# Nanobody substitutions at the interface with ribosomal protein bS6

The target is small ribosomal subunit protein bS6 from an Omnitrophica bacterium: MPAYEAMIIFRPGLGEEEQKARVSEVENILKENQAALQSSQVFGKRRLAYEINKYKEGLYYLINFSASGGAAVSRLKAACNINENVLRVLVVKKEAKSG

The starting binder is a nanobody (VHH): EVQLVESGGGVVQPGGSLRLSCVASRISVEYGFLAWYRQTPGNQRDWLATIIPGGYTTYADSVKGRFTVSRDNAKNTVYLQMNSLRPEDTALYYCRDLFGGYWGQGTLVTVSS

Backbone model:
């Protein structure tokens, strides 16, 4: 099953409870679309390489998962694109099998 | 516009080492999401490694333990140190700005006996 790493940047004004809720939403989208979660980690606020929607910082979140086909990735991207709390979603397809 | 220029490719023997460089313009490697990919003929580009702000790195299983990504913020450069090279590592190697979606032109690595 192909493995993926999604890097999601949330707007910087989220409190801890809001962060947990936003992370849970992402995790649930993946689980509902037959993805197996491997890791889910918030790295905190960081400066952005360039400005997005006048924000110069963002809350960085990384999630690693595996999924068959493209549905989980497509659903995640679609949900993030309409989510006002998400500044950017980036998905990297990793190798399908280990070394 | 963001520009990424890879260099350091060449011909090496199996077991050898090579360090690739990716010099970035109009994006800070310190605050950027940078990745290395490679491509063999007839195949899509395969992800190898990512480095993000704060120095977190991840690697594809096929290169873990052999390849190391690093950066030099003063030179605005990302490196890929490749050790224990194998013939199957022969490929065109690309640097990518994941955030903006920009690619470099690539640098060719050939591992042959």
């Amino acid at each position: 099953m192909p493995a993926y790493e999604a890097m999601i940047i949330f707007r910087p004004g989220l409190g801890e409870e809001e962060q947990k809720a936003r992370v849970s939403e992402v995790e649930n989208i993946l689980k509902e679309n037959q993805a197996a979660l491997q890791s889910s980690q918030v790295f905190g606020k960081r400066r952005l390489a360039y400005e997005i929607n006048k924000y110069k910082e963002g809350l960085y979140y990384l999630i690693n998962f595996s999924a068959s086909g493209g549905a989980a990735v497509s659903r995640l991207k679609a949900a993030c694109n309409i989510n006002e709390n998400v500044l950017r979603v980036l998905v990297v397809k990793k190798e399908a099998k280990s070394g | 516009e963001v520009q990424l220029v890879e260099s350091g490719g060449g011909v090496v023997q199996p077991g050898g080492s090579l360090r690739l460089s990716c010099v970035a313009s109009r994006i800070s490697v310190e605050y950027g999401f940078l990745a290395w990919y490679r491509q063999t003929p007839g195949n899509q580009r395969d992800w190898l490694a990512t480095i993000i702000p704060g120095g977190y790195t991840t690697y594809a299983d096929s290169v873990k333990g052999r390849f190391t990504v690093s950066r030099d913020n003063a030179k605005n450069t990302v490196y890929l140190q490749m050790n224990s090279l194998r013939p199957e590592d022969t490929a065109l190697y690309y640097c990518r700005d994941l955030f903006g979606g920009y690619w470099g032109q690539g640098t060719l690595v050939t591992v042959s006996s």

The site covers a face of the target's strands and an adjoining loop. The strands present nonpolar and aromatic side chains, including Met7, Ile9, Phe43, Tyr60, Leu62 and Leu90, along with charged ones such as Glu5, Arg46, Arg47 and Arg88. The loop contributes Leu48, Ala49, Tyr50 and Ile52. Numbering is sequential along each chain and follows no antibody scheme.

All structures and binding effects here are computed predictions, and none is an experimental measurement. Each trial modifies the best design so far, called the reference, and is compared with it. Substitutions are always in the nanobody.

## Trial 1: Pro53Gly + Thr58Lys

Pro53Gly + Thr58Lys is predicted to be deleterious. In the reference, CDR2 residue Pro53 rests against target Arg46 and Tyr60, while Thr58 touches target Glu5 and hydrogen bonds to it. Glycine removes the proline ring and may loosen the loop, and lysine replaces a short hydroxyl side chain with a long, charged one. The variant cannot be placed reliably on the target, and either substitution could be responsible.

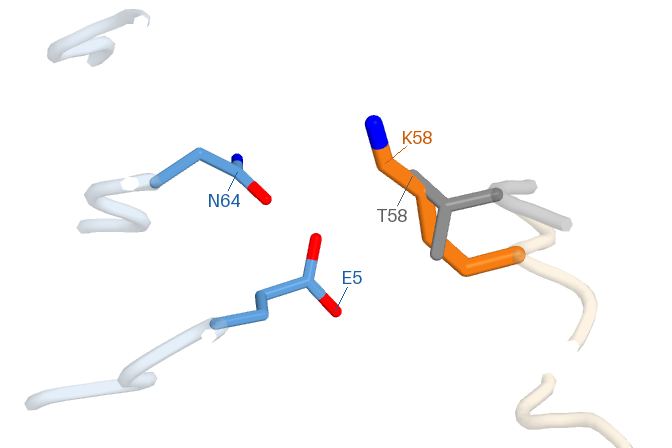
Thr58Lys near target Glu5 and Asn64, with the old side chain in gray, the new one in orange and target residues in blue. These views use one predicted model apiece and draw its polar contacts as dashes; the text follows the consensus of the predictions, so the two can differ.

## Trial 2: Thr58Gln + Asp97Tyr

With Thr58Gln + Asp97Tyr, predicted affinity falls. Glutamine can donate a hydrogen bond, but it may be too long to meet target Glu5 as threonine does. In CDR3, Asp97 only grazes target Tyr50, and tyrosine puts a much larger group in its place. The modelled complex is too uncertain to show new contacts or separate the effects.

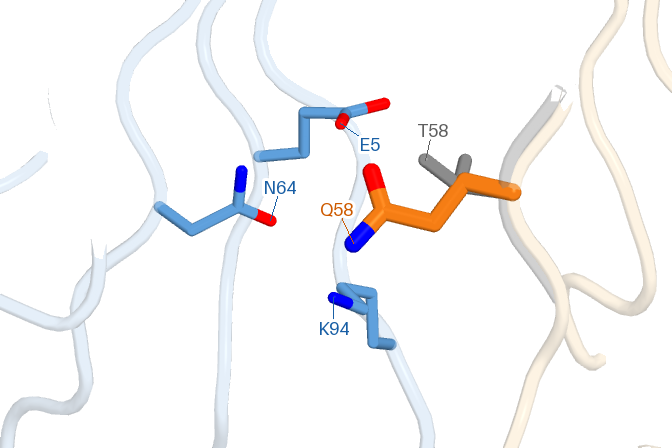
Thr58Gln, laid onto the earlier design's pose, with target Glu5, Asn64 and Lys94.

## Trial 3: Phe33Lys

The Phe33Lys variant is expected to be a much weaker binder. Phe33, in CDR1, lies against target Met7, Ile9 and Tyr60, a largely nonpolar patch. No trustworthy binding mode emerges for lysine. A likely reason is that its charged tip would have to shed water there without a nearby acidic partner.

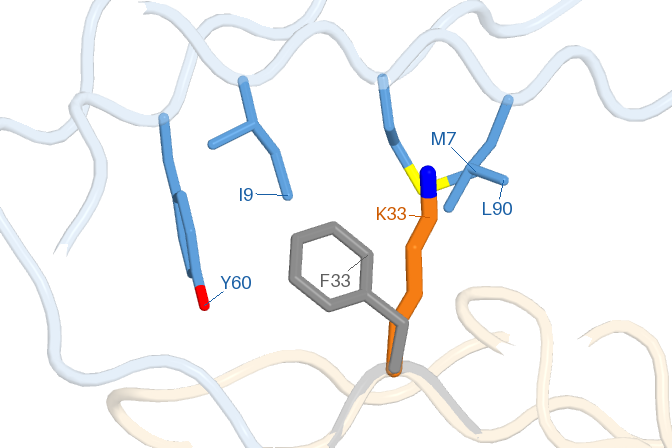
Phe33Lys, laid onto the earlier design's pose, with target Met7, Ile9, Tyr60 and Leu90.

## Trial 4: Tyr31Asp + Gly100Met

Tyr31Asp + Gly100Met scores above the starting design and becomes the reference. In CDR1, Asp31 keeps the contacts that tyrosine makes with target Arg47 and Ala49, and adds a salt bridge to Arg47. In CDR3, the backbone hydrogen bond from Gly100 to target Tyr50 gives way to packing of Met100 against that residue.

Elsewhere in the nanobody, Val2 now touches target Tyr50 and Asp97 hydrogen bonds to it, while Pro53 loses contact with target Arg46. Both the new charge pair and the closer enclosure of Tyr50 could help, so neither substitution can take the credit alone.

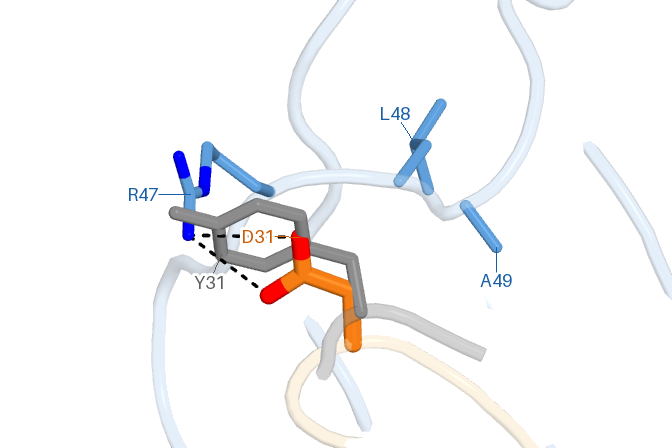
Tyr31Asp with target Arg47, Leu48 and Ala49.

## Trial 5: Ile27Arg

Ile27Arg causes a large fall in predicted affinity. The CDR1 isoleucine sits against target Ala49 and Tyr50, and with arginine the model finds no dependable placement. A compact hydrocarbon probably suits this loop surface better than a long cation, which might also be repelled by nearby target Arg47.

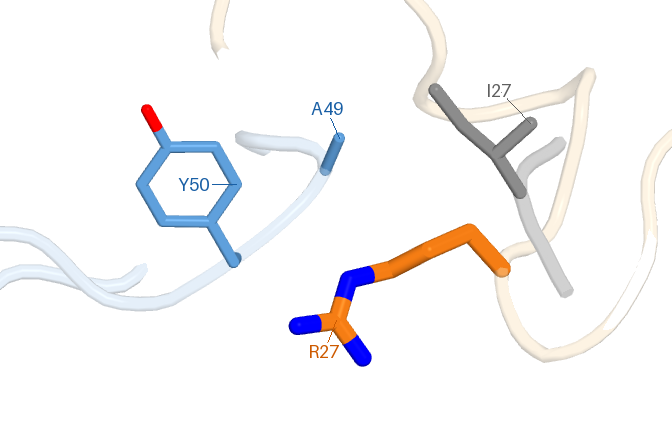
Ile27Arg with target Ala49 and Tyr50.

## Trial 6: Thr58Lys + Phe99Gly

Thr58Lys + Phe99Gly scores far below the reference. Phe99, in CDR3, nestles among target Ile9, Tyr50, Ile52 and Arg88, and its backbone hydrogen bonds to Arg88. Glycine would leave the ring's space empty, while lysine removes the hydroxyl that meets target Glu5. Losing the ring is a plausible major cost, but the variant's structure is uncertain and neither change is isolated.

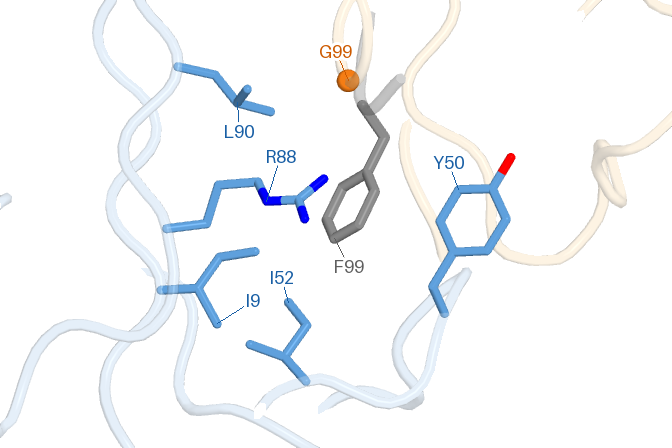
Phe99Gly with target Ile9, Tyr50, Ile52, Arg88 and Leu90.

## Trial 7: Asp31Glu

Asp31Glu is predicted to be deleterious. Glutamate preserves the salt bridge and packing with target Arg47 but loses the contact with Ala49. Since the charge is unchanged, length probably matters: the shorter aspartate can reach the arginine while staying close to the target's loop.

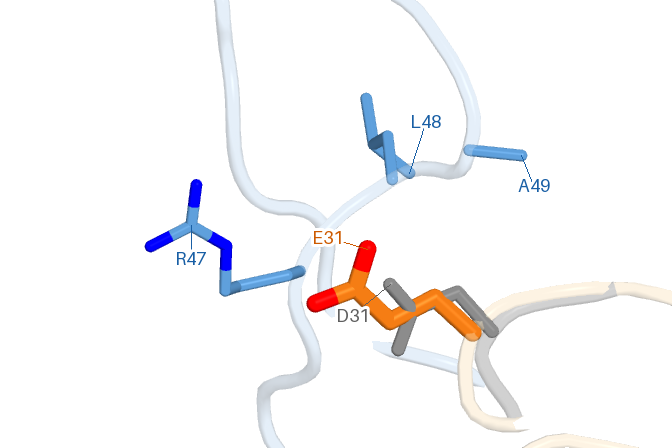
Asp31Glu with target Arg47, Leu48 and Ala49.

## Trial 8: Met100Phe

Predicted affinity drops sharply with Met100Phe. Methionine lies against target Tyr50, and although an aromatic ring might seem a natural partner for tyrosine, the variant yields no reliable complex. The space may accommodate a slender, flexible chain more easily than a rigid ring.

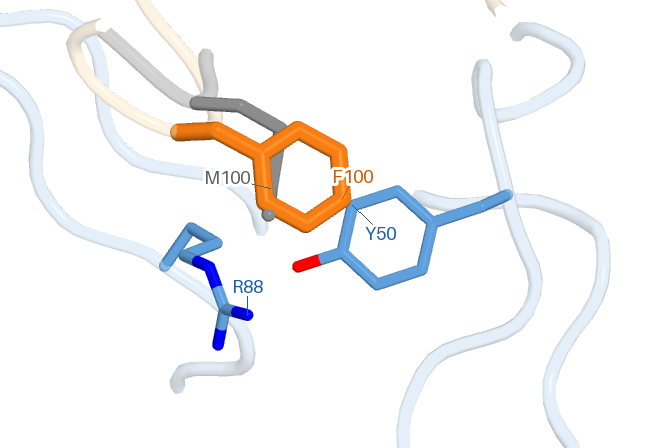
Met100Phe with target Tyr50 and Arg88.

## Trial 9: Phe99Asp + Met100Val

Phe99Asp + Met100Val is expected to give a much weaker binder. Aspartate could in principle pair with target Arg88, but it also brings a charge to where Phe99 meets target Ile9, Tyr50 and Ile52. Valine is shorter than methionine and may not cover Tyr50 as well. With the binding mode unresolved, both explanations remain tentative.

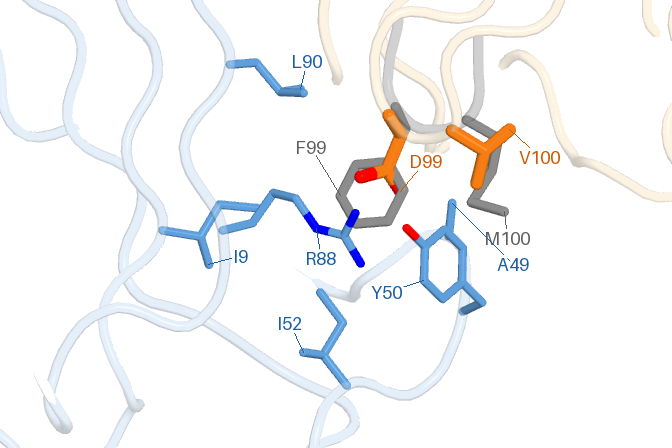
Phe99Asp + Met100Val with target Ile9, Ala49, Tyr50, Ile52, Arg88 and Leu90.

## Trial 10: Thr58Ser

Thr58Ser is predicted to be beneficial and is carried forward alongside Asp31 and Met100. Serine keeps the hydrogen bond to target Glu5 and gives up threonine's additional packing against it. No new contact explains the gain, though dropping the methyl group may let the hydroxyl settle more comfortably beside the carboxylate.

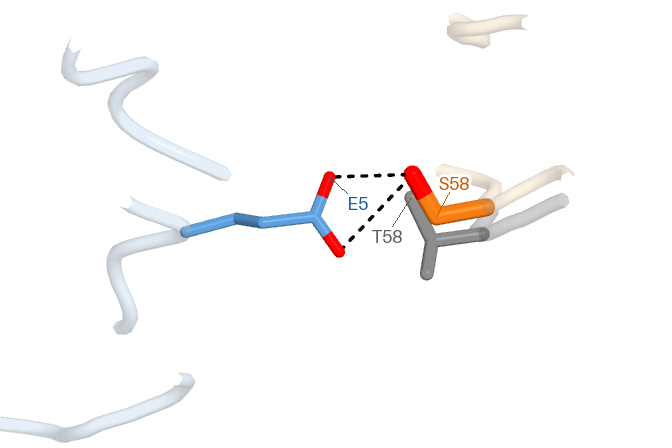
Thr58Ser with target Glu5.

## Trial 11: Phe99Met + Met100Trp

The Phe99Met + Met100Trp variant scores well below the reference, a large setback. In the reference, Phe99 contacts target Ile9, Tyr50, Ile52 and Leu90, with a backbone hydrogen bond to Arg88. Met99 touches only Ile9 and Arg88, and that bond is gone.

Trp100 still meets target Tyr50, but nanobody Asp97 no longer lies against it. Poorer filling at position 99 and excess bulk at position 100 could both contribute.

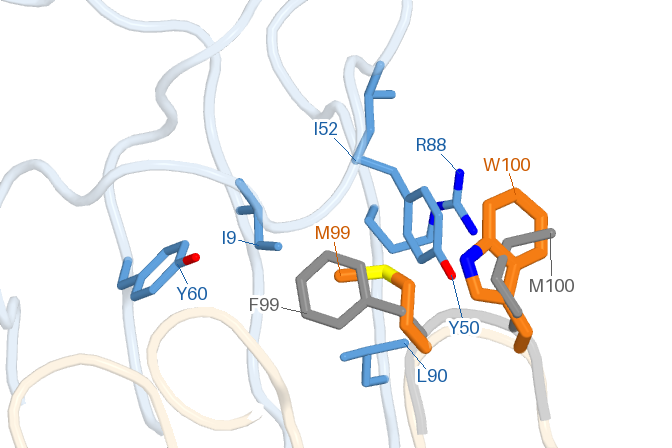
Phe99Met + Met100Trp with target Ile9, Tyr50, Ile52, Tyr60, Arg88 and Leu90.

## Trial 12: Asp31Tyr + Phe99Ile

Under Asp31Tyr + Phe99Ile, predicted affinity falls steeply. Tyr31 still touches target Arg47 and Ala49 and adds a backbone hydrogen bond with Ala49, but the salt bridge disappears. Ile99 touches target Tyr50 and Arg88 and retains the backbone bond to Arg88, yet no longer reaches Ile9, Ile52 or Leu90.

In the framework, Asp61 gains a backbone hydrogen bond with target Lys94, while Ser62 loses a hydrogen bond to target Glu95. The new backbone bonds apparently do not make up for the lost charge pair and nonpolar packing.

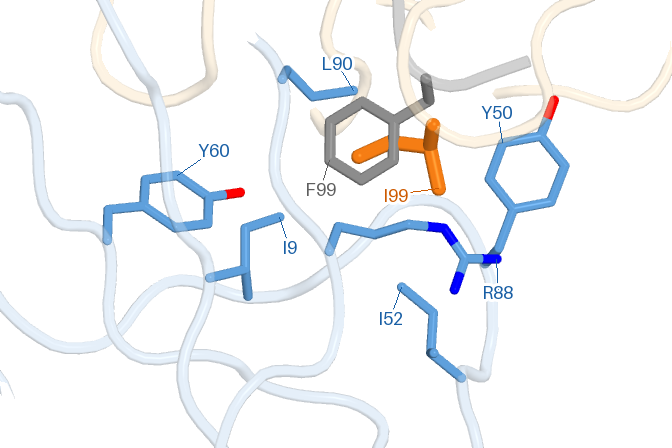
Phe99Ile with target Ile9, Tyr50, Ile52, Tyr60, Arg88 and Leu90.

## Trial 13: Phe33Ile

Phe33Ile brings a large rise in predicted affinity, and the variant becomes the reference. In the preceding design, Phe33 touches target Met7 and Leu90, whereas Ile33 touches Met7 and Tyr60.

The neighboring CDR2 contacts change too. Nanobody Ile52 moves from target Phe43 to Leu62, and Pro53 regains contact with target Arg46 and hydrogen bonds to it through the backbone. Framework Ser62 loses a hydrogen bond to target Glu95. The smaller, beta-branched side chain may keep the patch nonpolar while allowing CDR2 to seat better.

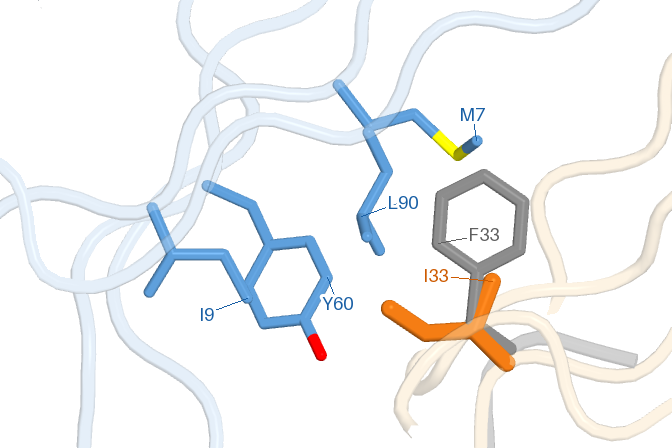
Phe33Ile with target Met7, Ile9, Tyr60 and Leu90.

## Trial 14: Ile33Leu

Ile33Leu is expected to make a weaker binder. Leucine keeps target Met7 but trades Tyr60 for Leu90, and nanobody Ile52 shifts from target Leu62 to Met7. Leucine and isoleucine are isomers, so the difference points to shape. Branching next to the backbone seems to suit this patch better than branching farther out.

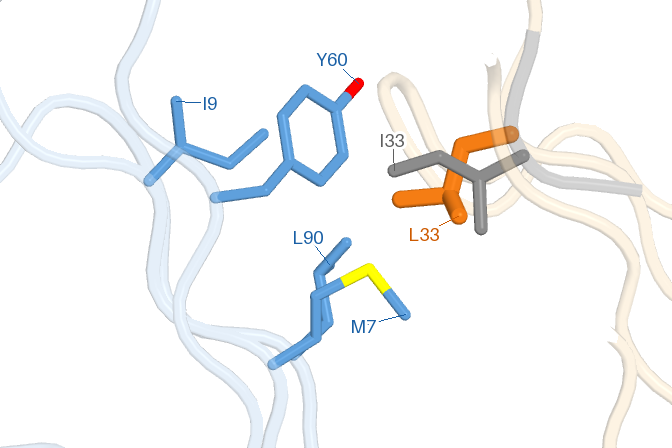
Ile33Leu with target Met7, Ile9, Tyr60 and Leu90.

## Trial 15: Gly32Ala

Gly32Ala is predicted to be neutral, and the reference keeps glycine. Both residues make only glancing contact with target Ala49. The added methyl group appears to fit in this part of CDR1 without contributing useful packing.

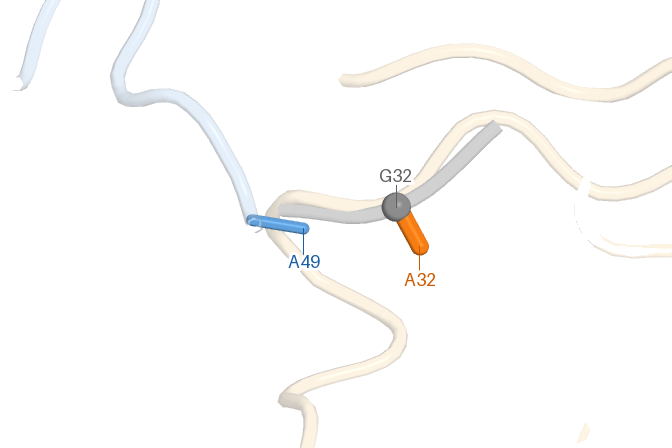
Gly32Ala with target Ala49.

## Trial 16: Asp31Tyr + Tyr56Arg

Asp31Tyr + Tyr56Arg scores below the reference. Tyr31 preserves the contacts with target Arg47 and Ala49, including a backbone hydrogen bond with Ala49 that Asp31 also makes by now, but it forfeits the salt bridge.

In CDR2, Tyr56 lies against target Phe43 and Leu62 and hydrogen bonds to Glu5. Arg56 keeps only the Phe43 contact and, despite its charge, does not pair with Glu5. Nanobody Asp97 also loses packing against target Tyr50. Both substitutions remove interactions, so the cost cannot be assigned to one.

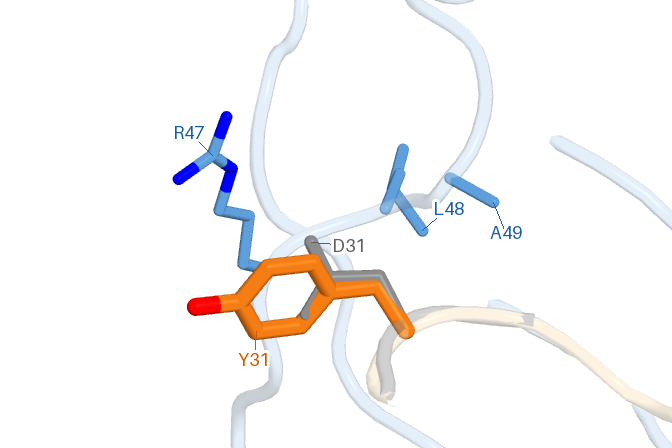
Asp31Tyr with target Arg47, Leu48 and Ala49.

## Trial 17: Gly32Ser + Ile33Phe

Gly32Ser + Ile33Phe is predicted to be strongly deleterious. Ser32, like glycine, just brushes target Ala49. Phe33 keeps the contacts with target Met7 and Tyr60 and adds Leu90, but nanobody Ile52 shifts from target Leu62 to Met7, and Pro53 loses both its packing and its backbone hydrogen bond with target Arg46.

This largely reverses the changes seen with Phe33Ile, which suggests that the ring is the main cause, although serine is not tested alone. A residue can touch more of the target while leaving its neighbors worse placed.

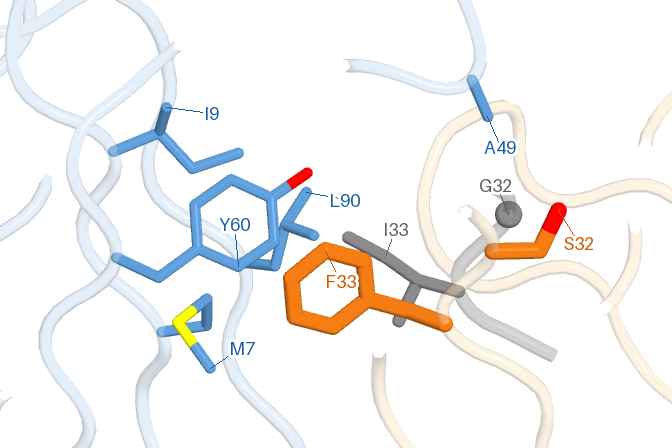
Gly32Ser + Ile33Phe with target Met7, Ile9, Ala49, Tyr60 and Leu90.

## The final design

The best design is the one from trial 13, carrying Tyr31Asp + Phe33Ile + Thr58Ser + Gly100Met. It is expected to be a much stronger binder than the starting nanobody, and its interface is modelled with confidence.

Its sequence is: EVQLVESGGGVVQPGGSLRLSCVASRISVEDGILAWYRQTPGNQRDWLATIIPGGYTSYADSVKGRFTVSRDNAKNTVYLQMNSLRPEDTALYYCRDLFMGYWGQGTLVTVSS

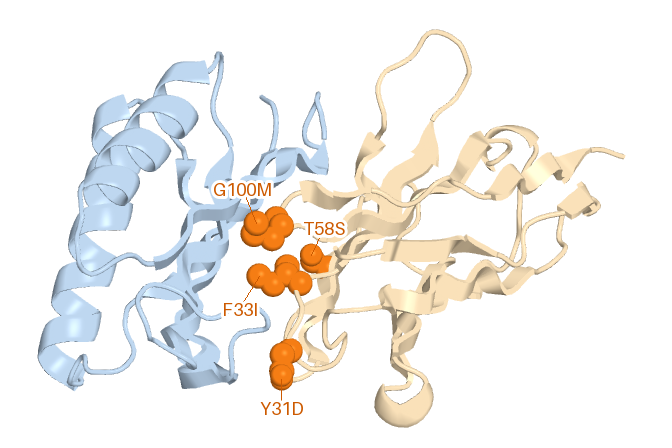
The whole final complex, with the target in pale blue, the binder in pale orange and the side chains that differ from the start as orange spheres.

## What this target wants from a binder

On the target's strands, the predictions favor nonpolar side chains of particular shapes. At nanobody position 33, isoleucine against target Met7 and Tyr60 does better than leucine or phenylalanine, and it accompanies CDR2 contacts from Ile52 to target Leu62 and from Pro53 to target Arg46. Phe99 lies among target Ile9, Tyr50, Ile52 and Arg88. Every variant replacing it scores far lower, although each also carries another substitution.

Around target Tyr50, the preferred arrangement has nanobody Val2, Ile27 and Met100 supplying nonpolar contact and Asp97 a hydrogen bond. For polar contacts, the predictions favor a short acid at position 31 for target Arg47 and a small hydroxyl at position 58 for target Glu5. Tyr56 also bonds to Glu5 while covering target Phe43 and Leu62. In the framework, Trp47 rests against target Val92 and Lys94, but its importance is untested.

The predictions argue against positive charges at positions 27 and 33, a longer acid at 31 and a bulky ring at 100. Long side chains at 58 also fare poorly, though they appear only in combinations. Across this site, fit seems to matter as much as matching charge or hydrophobicity.